# Side-chain changes in an antibody Fv against an acyl carrier protein

Target, an acyl carrier protein from Actinomycetes: MPESSDRAEVFEGLAHIISNILKIPLDRITEESRITDLALVESIKLLRIAGKMERQFGIELEDDVLFQKAPLGDIANEVVALRRAARDEQRSAA

Starting Fv: VH: EVQLVQSGGDLVQPGGSLRLSCAVSGFTVSSYWMTWVRQAPGRGLEWVSLIFRSGPANYADSVKGRFTISRDNSKNTLYLQMNSLRVEDTAVYYCAREKQHTEDDDDQGYWGQGTLVTVSS VL: DIQMTQSPSALSASVGDRVTITCQASQDIDNDLNWYQQKPGKAPKLLIYDADNLETGVPSRFSGGGSGTDFTFTISSLQPEDIATYYCHQYERFPWTFGQGTKVELK

Here is the predicted structure of the unmutated complex.
């Protein structure tokens, strides 16, 4: 299914972004991880993570998505859903 | 010691197929993002494909549908299957391990030595 | 796709000169930019990652800077072994893309 492959790609990209900005070993980042458990995180770094996600996946995130204490797997699910909505909207406008 | 040893380059006719191999040692091939990058004679570098740790892959538009990146974890080897080859696919092909943060300071990116693929009638 | 444009395409400089290469991205890539050195017949070698970080084992005469769309790469004092082609590379978005390269030669 394109959906499961899309989700795996989204999680890999999300994990890579977090690893690079927070300087955390990539192997420590799992779908069960919460950003606040991985590192002491400044608001500026969360905004930067969100910005990279928006640019990489072509989506718009709610301001507080990463400030919530949700597992990264739940955040990845939201990104997949937003990515689909953006693609569907683009097709309708064509 | 990290090494990426490439093989499988050849002279092939347009429309032919070829599989490139990249045998790695000093790390597990599925633990890193792995890429193929090519360079036509006298030209610049062009990204070809990437395989994520979890298995999904991405491709340049110029090769999508014709090339497949894959790996065999039991042989610790990365592959590029190239089908429907064209003259413009002529290049030196490099495999590479992408840089990433690790627990063990095994962060560095590494490149194979390159292998020449010539597509000519 | 994000187009990466390097300037200049080629340059000649003397040993000891300061060399500067620029790279412009067609879209904001934050700091997701690497600089590679390639000598004839060899694989590329990573020198600078994430715009301004020096890779392990790379001499301190190499540096990088910039963010967003405009990036610079500098060799503070050119050495004979620095004769090579230099590439910028963005990894913000697929497809990943390289600049066209800058060939650095001795005068």
């Amino acid at each position: 299914m394109p959906e499961s492959s899309d989700r795996a790609e989204v999680f890999e990209g999300l994990a890579h972004i977090i690893s690079n900005i927070l300087k955390i070993p990539l192997d420590r980042i799992t779908e069960e991880s919460r950003i606040t458990d991985l590192a002491l995180v400044e608001s500026i770094k969360l905004l930067r993570i969100a910005g990279k996600m928006e640019r990489q996946f072509g989506i718009e995130l709610e301001d507080d998505v990463l400030f919530q204490k949700a597992p990264l797997g739940d955040i990845a699910n939201e990104v997949v859903a937003l990515r689909r909505a953006a693609r569907d909207e683009q097709r309708s406008a064509a | 010691e990290v090494q990426l040893v490439q093989s499988g380059g050849d002279l092939v006719q347009p429309g032919g197929s070829l599989r490139l191999s990249c045998a790695v040692s000093g790390f597990t091939v599925s633990s890193y993002w792995m890429t193929w990058v090519r360079q036509a004679p006298g030209r610049g570098l062009e990204w070809v494909s990437l395989i994520f740790r979890s298995g999904p892959a991405n491709y340049a538009d110029s090769v999508k549908g014709r090339f497949t990146i894959s790996r065999d974890n039991s042989k610790n080897t990365l592959y590029l299957q190239m089908n429907s080859l064209r003259v413009e696919d002529t290049a030196v092909y490099y495999c590479a391990r992408e840089k990433q943060h690790t627990e063990d300071d095994d962060d560095q990116g590494y490149w194979g030595q390159g292998t020449l693929v010539t597509v000519s009638s | 796709d994000i187009q990466m444009t390097q300037s200049p395409s080629a340059l000649s400089a003397s040993v000891g000169d300061r060399v500067t290469i620029t790279c412009q991205a067609s879209q904001d890539i934050d700091n997701d930019l690497n600089w590679y050195q390639q000598k004839p017949g060899k694989a590329p070698k990573l020198l600078i990652y994430d715009a301004d970080n020096l890779e392990t084992g790379v001499p301190s005469r190499f540096s990088g800077g910039g963010s967003g769309t405009d990036f610079t790469f500098t060799i503070s004092s050119l050495q004979p072994e620095d004769i090579a082609t230099y590439y910028c590379h963005q990894y913000e978005r697929f497809p990943w893309t390289f600049g066209q390269g800058t060939k650095v030669e001795l005068k």

Antibody residues are marked HC (heavy chain) or LC (light chain) and numbered sequentially along each chain; unmarked residues belong to the target. The heavy chain covered the helical face carrying A8, E9, E12 and H16, along with the stretch from K23 to R28. The light chain met H16, N20 and a basic helical patch formed by R48, K52 and R55. All structures and outcomes here were computed, and none was tested experimentally.

## The acidic helix, the basic patch and R28

Predicted binding after HC S54L and LC D30N deteriorated sharply. HC S54 had hydrogen-bonded to E12 through both backbone and side chain, while LC D30 had formed salt bridges with R48 and K52. The variant could not be placed reliably on the target. Losing either the hydroxyl or the negative charge may have been responsible, and the starting Fv remained the parent sequence.

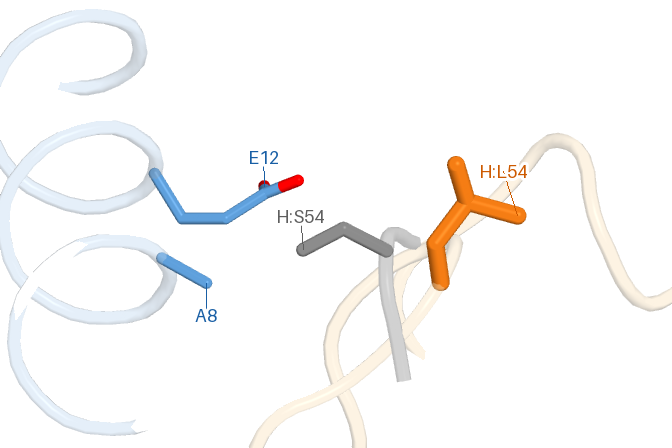
HC S54L overlaid on the parent pose near A8 and E12, with the old side chain gray, the new one orange and target residues blue. Each close-up shows one of several predicted models, with close polar atoms joined by dashes; the text goes by what most predictions agree on, which may be fewer bonds.

Logged HC E103D with LC N31D. Predicted affinity: much worse. The shorter acid at HC 103 still lay against P25 but lost its salt bridge and packing with R28, probably for lack of reach. LC D31 turned hydrogen bonds with R48 and K52 into salt bridges. Elsewhere, hydrogen bonds disappeared between the HC S54 backbone and E12, HC N58 and E9, and LC Y91 and N20.

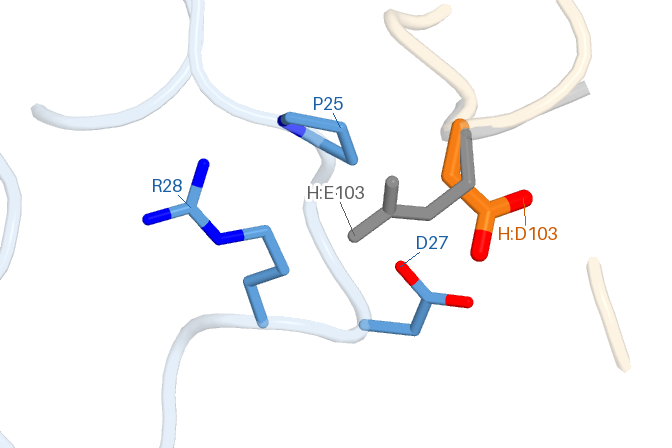
HC E103D beside target P25, D27 and R28.

HC P56L and LC E92K were modeled together and appeared to impair binding severely. HC P56 had rested on A8, and LC E92 had paired with R55. No dependable complex emerged. A lysine facing the basic patch would plausibly be repelled, although removing proline could also have loosened CDR-H2.

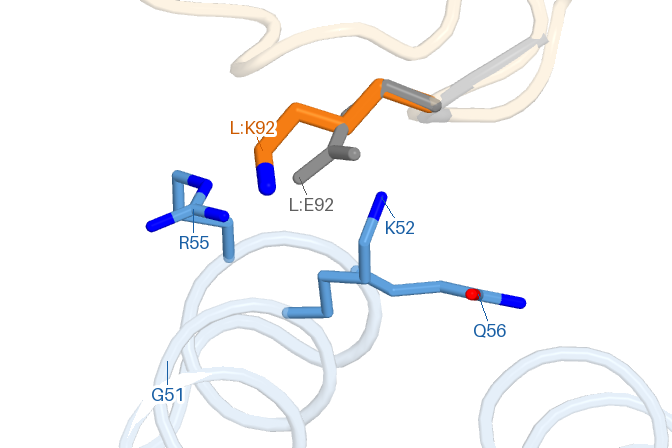
LC E92K superimposed on the parent pose, with target G51, K52, R55 and Q56.

After HC N58S and HC E103F, computed binding fell steeply. In the parent sequence, HC N58 hydrogen-bonded to E9, and HC E103 lay against P25 while pairing with R28. The new contacts were uncertain, but serine may have been too short to reach E9, and phenylalanine offered no charge to complement the arginine.

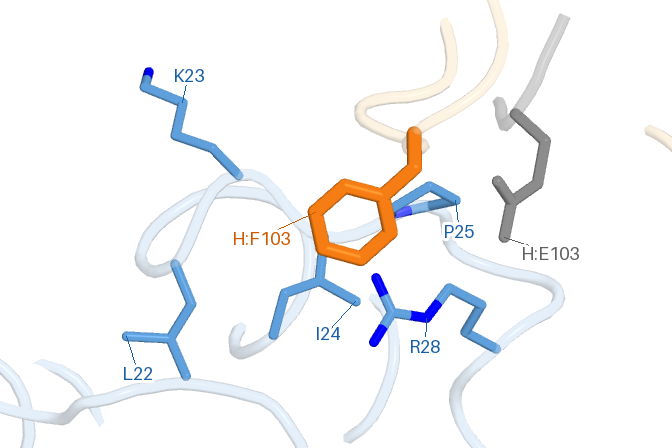
HC E103F on the parent pose, near target L22, K23, I24, P25 and R28.

Logged HC N58H with HC E103Y. Expected affinity: far lower. Both new side chains could form hydrogen bonds in principle, yet the variant found no convincing orientation. As with phenylalanine, an aromatic ring at HC 103 may have been a poor substitute for the salt bridge to R28, though its effect could not be separated from that of histidine near E9.

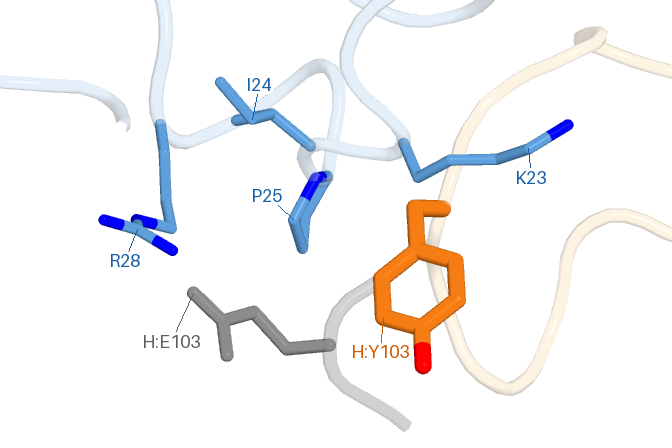
HC E103Y on the parent pose, near target K23, I24, P25 and R28.

## Around E12 and H16

Modeling HC S54F with LC Y91L suggested a large loss of binding. HC F54 touched E12 without the serine's hydrogen bonds. LC L91 made no lasting target contact, whereas tyrosine had packed against H16 and hydrogen-bonded to N20. The salt bridge from HC R53 to D27 also went. Nonpolar replacements seemed poorly matched to these polar partners.

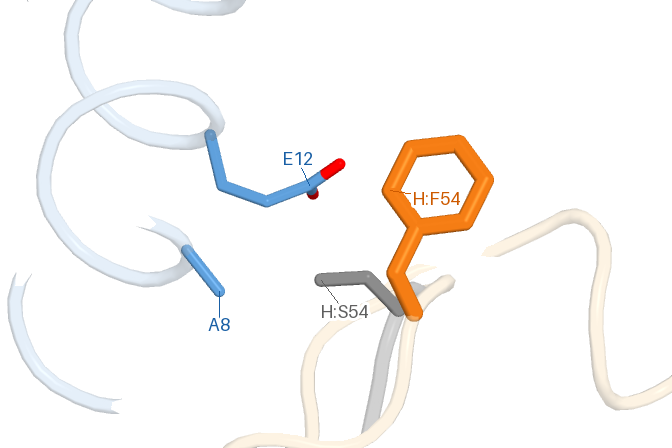
HC S54F beside target A8 and E12.

Binding after HC F52W and HC N58Y was predicted to deteriorate greatly. HC F52 had lain across E9 and E12, with HC N58 bonding to E9. Enlarging both side chains may have crowded this face of the helix, but the variant's placement was too uncertain to show it.

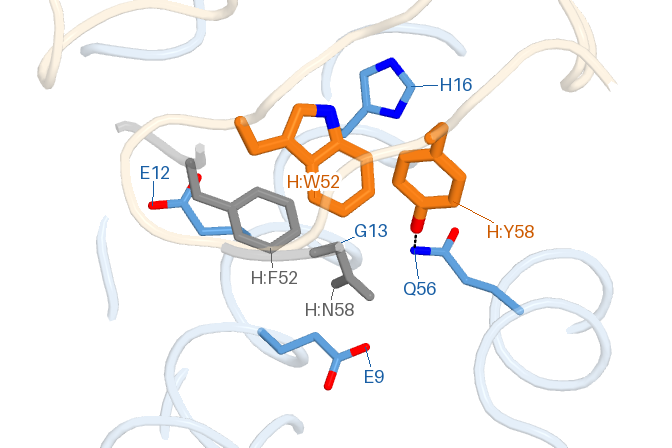
HC F52W and HC N58Y with target E9, E12, G13, H16 and Q56.

Logged HC W33R with HC P56N. Computed affinity: much weaker. HC W33 had combined a hydrogen bond to E12 with packing against E12 and H16, and HC P56 had covered A8. No trustworthy arrangement was found. Arginine might complement E12 in charge, but it lacks the broad, rigid indole, and asparagine lacks proline's restraint on the backbone.

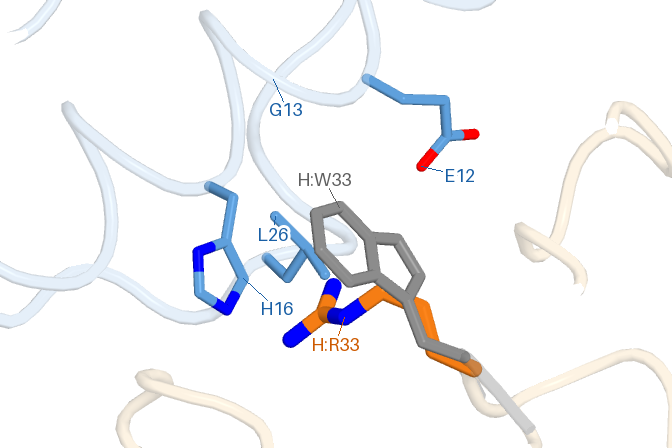
HC W33R overlaid on the parent pose among target E12, G13, H16 and L26.

The variant carrying HC P56S and HC E98G appeared, in the model, to bind far less well. HC S56 only grazed A8, and HC 98 had no stable target contact before or after. HC S54 lost its hydrogen bonds to E12, and HC R53 traded its D27 salt bridge for a hydrogen bond to the L26 backbone. LC D30 gained packing and a salt bridge with R55, apparently without compensating. Greater flexibility in the heavy-chain loops could explain these shifts.

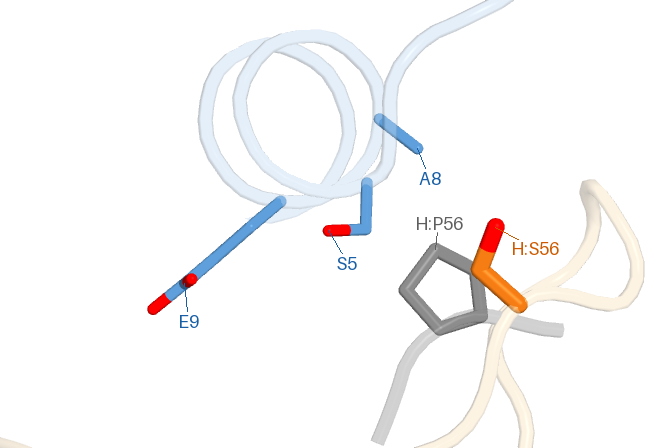
HC P56S beside target S5, A8 and E9.

## K52, R55 and the heavy-chain contacts

Predicted binding after LC D28E and LC D32S improved, and this variant became the parent sequence. LC E28 packed against R55, as the aspartate had. LC S32 replaced a salt bridge to K52 with a hydrogen bond, and LC N31 lost its own bond to K52. These contacts did not readily explain the gain, although the longer glutamate may have met R55 more comfortably.

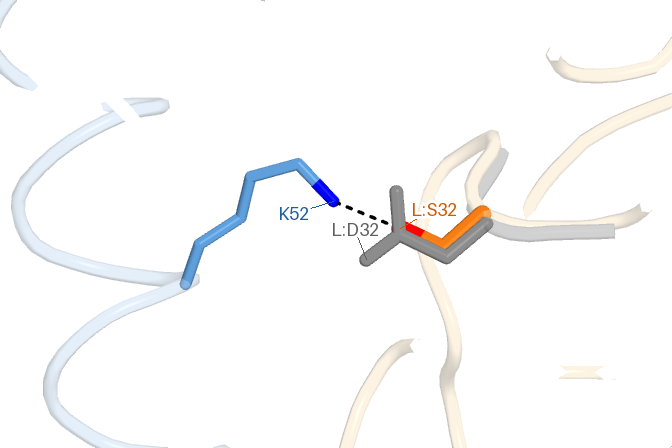
LC D32S beside target K52.

Logged HC N58S with the reversion LC E28D. Predicted affinity: far below that of the new parent sequence, which was retained. HC S58 no longer held E9, LC D28 only brushed R55, and LC Y91 lost its hydrogen bond to N20. Both changes shortened a side chain, so lost reach at either position could have contributed.

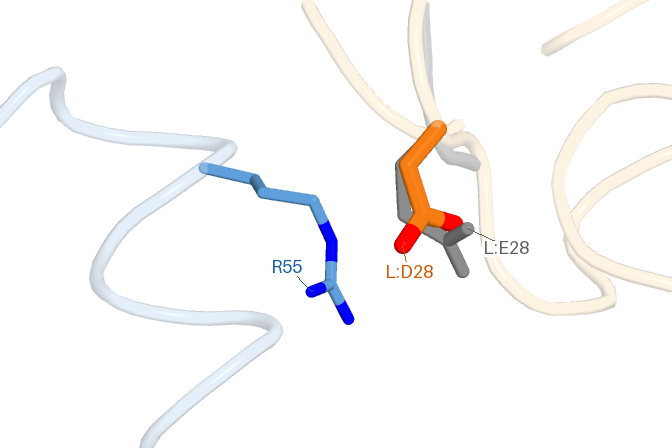
LC E28D beside target R55.

HC A57Y and HC E103D, modeled together, appeared to weaken binding greatly. HC A57 had made no persistent target contact, while HC E103 had engaged P25 and R28. The variant had no well-defined binding mode. Aspartate may again have fallen short of R28, and the bulky tyrosine may have disturbed CDR-H2.

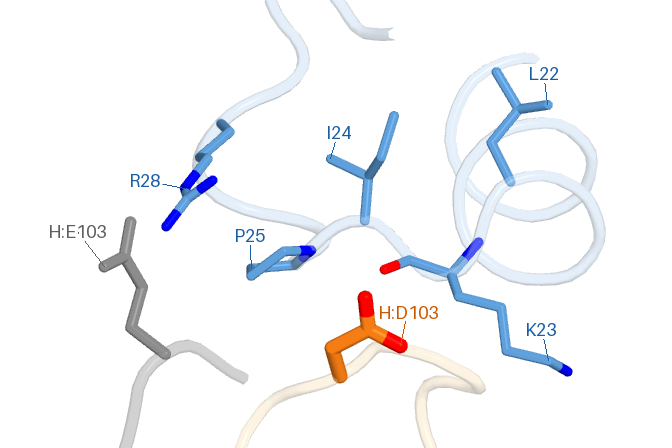
HC E103D on the parent pose, near target L22, K23, I24, P25 and R28.

After LC S32D and LC E92L, computed binding improved, and both changes entered the parent sequence. LC D32 regained its salt bridge to K52 and packed against it, and LC N31 recovered its K52 hydrogen bond. LC L92 gave up the glutamate's salt bridges to K52 and R55, packing against both residues while its backbone hydrogen-bonded to Q56. LC R93 left R55. Lysine and arginine have long hydrocarbon stems, so leucine may have covered these while nearby acids satisfied the charged tips. Neither change was tested alone.

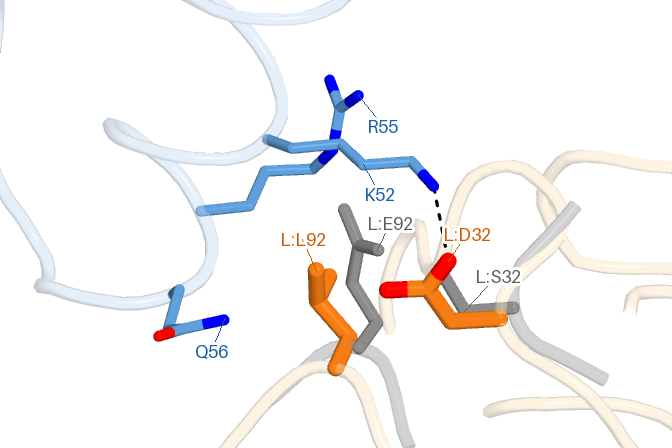
LC E92L and LC S32D with target K52, R55 and Q56.

## CDR-H2 against E9 and E12

Logged HC F52N with LC F94R. Expected affinity: much worse. HC F52 had packed across E9 and E12, whereas LC F94 had scarcely reached E9. The new complex could not be modeled with confidence. Asparagine probably supplied too little packing surface, and any attraction between the new arginine and E9 did not rescue the variant.

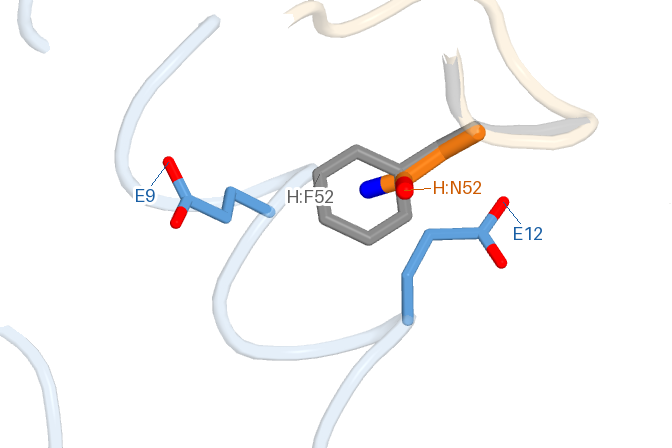
HC F52N overlaid on the parent pose beside target E9 and E12.

Modeling HC F52Y with HC S54K indicated strongly impaired binding. Tyrosine preserved the ring's contacts with E9 and E12, and HC R53 gained a hydrogen bond to the L26 backbone. HC K54, however, lost the serine's bonds to E12 and found no lasting partner. That loss seemed the likelier cause, suggesting that a short, well-placed donor suited E12 better than a long side chain of opposite charge.

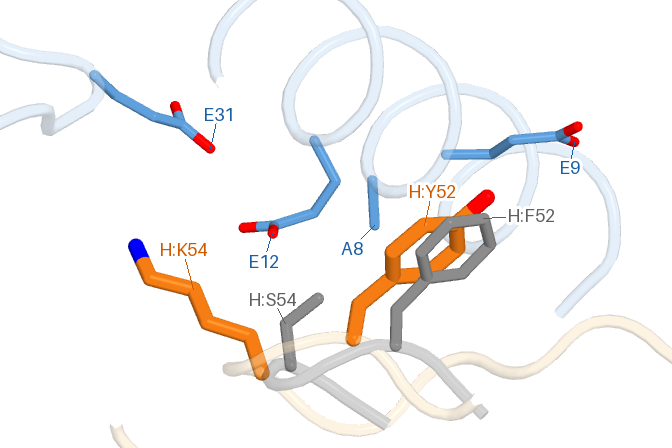
HC F52Y and HC S54K with target A8, E9, E12 and E31.

Binding after HC F52R and HC E103D was predicted to drop sharply, with no reliable geometry to inspect. The changes removed the ring lying on E9 and E12 and shortened the acid paired with R28. Either could have been costly, and once more a variant with added positive charge near the acidic helix fared badly.

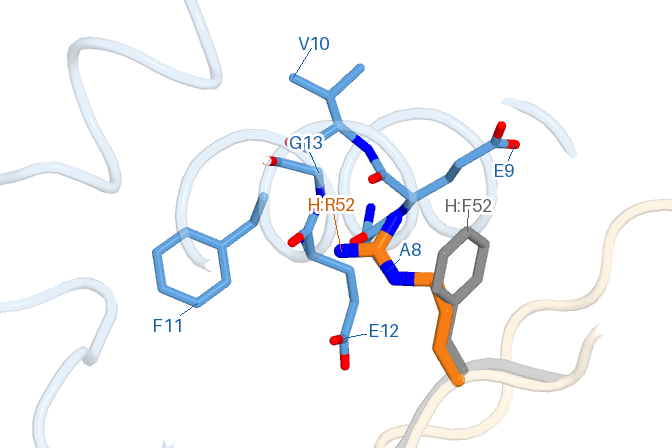
HC F52R on the parent pose, along target A8 to G13.

## The light chain at H16 and the basic patch

Logged LC N31T with LC Y91F. Predicted affinity: about the same, so the parent sequence stayed. LC F91 kept the packing against H16, suggesting that the tyrosine hydroxyl was dispensable here. LC T31 hydrogen-bonded to R48 where asparagine had bonded to K52, and LC D30 gained packing with R48. Meanwhile, D27 lost its salt bridge with HC R53 and lay near the like-charged HC E103. Gains and losses may have balanced.

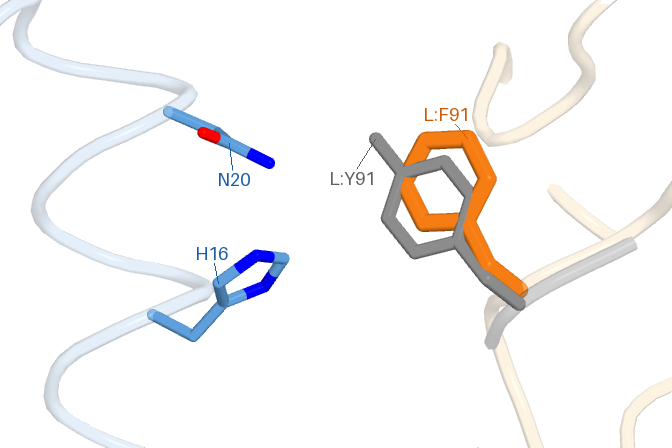
LC Y91F beside target H16 and N20.

LC E28N and LC D30P were modeled together and appeared to impair binding heavily. LC E28 had rested against R55, while LC D30 had formed salt bridges with R48 and R55 and packed against K52. No credible pose resulted. Removing both acids probably weakened attraction to the basic patch, and proline may also have distorted CDR-L1.

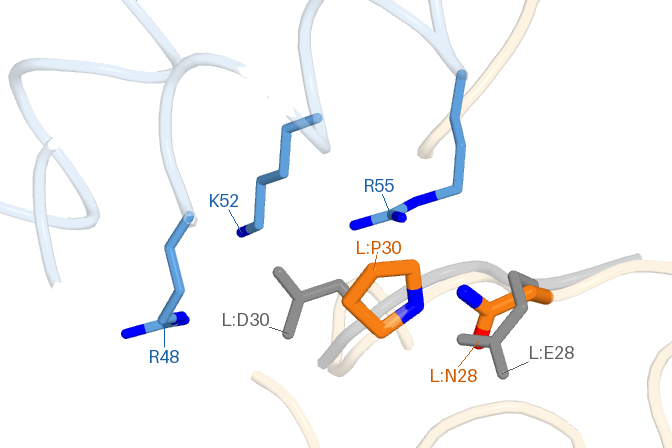
LC D30P and LC E28N on the parent pose, with target R48, K52 and R55.

## The whole interface

The best design came from the variant that introduced LC S32D and LC E92L. Because LC 32 had returned to aspartate, it differed from the start only by LC D28E and LC E92L. It was predicted to bind far better than the starting Fv, with a confidently modeled interface.

Final Fv: VH: EVQLVQSGGDLVQPGGSLRLSCAVSGFTVSSYWMTWVRQAPGRGLEWVSLIFRSGPANYADSVKGRFTISRDNSKNTLYLQMNSLRVEDTAVYYCAREKQHTEDDDDQGYWGQGTLVTVSS VL: DIQMTQSPSALSASVGDRVTITCQASQEIDNDLNWYQQKPGKAPKLLIYDADNLETGVPSRFSGGGSGTDFTFTISSLQPEDIATYYCHQYLRFPWTFGQGTKVELK

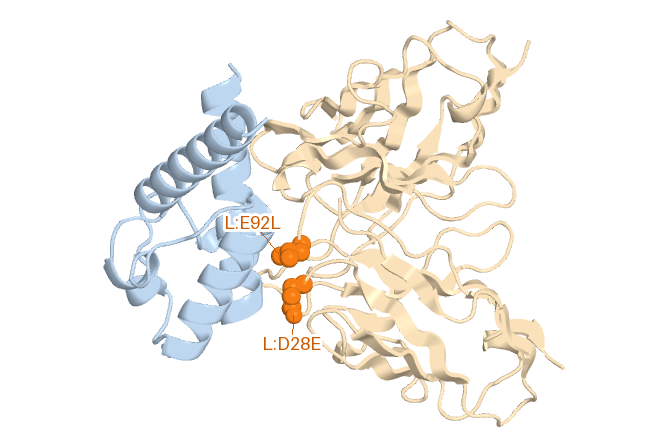
The final complex, with the target pale blue, the Fv pale orange and the changed side chains, LC E28 and LC L92, as orange spheres.

On the acidic helix, the predictions favored aromatic packing from HC W33 and HC F52, a small hydrogen-bonding serine at HC 54 for E12, proline at HC 56 over A8, and asparagine at HC 58 for E9. They also favored a full-length glutamate at HC 103 to reach R28. HC R53, HC Q100 and HC H101 supplied further contacts around L26 but were never varied.

At the basic patch, they favored acids at LC 28, LC 30 and LC 32, together with leucine at LC 92 against K52 and R55. At LC 91, either tyrosine or phenylalanine appeared to serve H16.

The predictions disfavored variants with bulky residues at HC 54, new positive charges facing E9 and E12, shorter or aromatic side chains at HC 103, loss of the LC 30 acid, or lysine at LC 92. Because every variant carried paired changes, these preferences for individual positions remained inferences.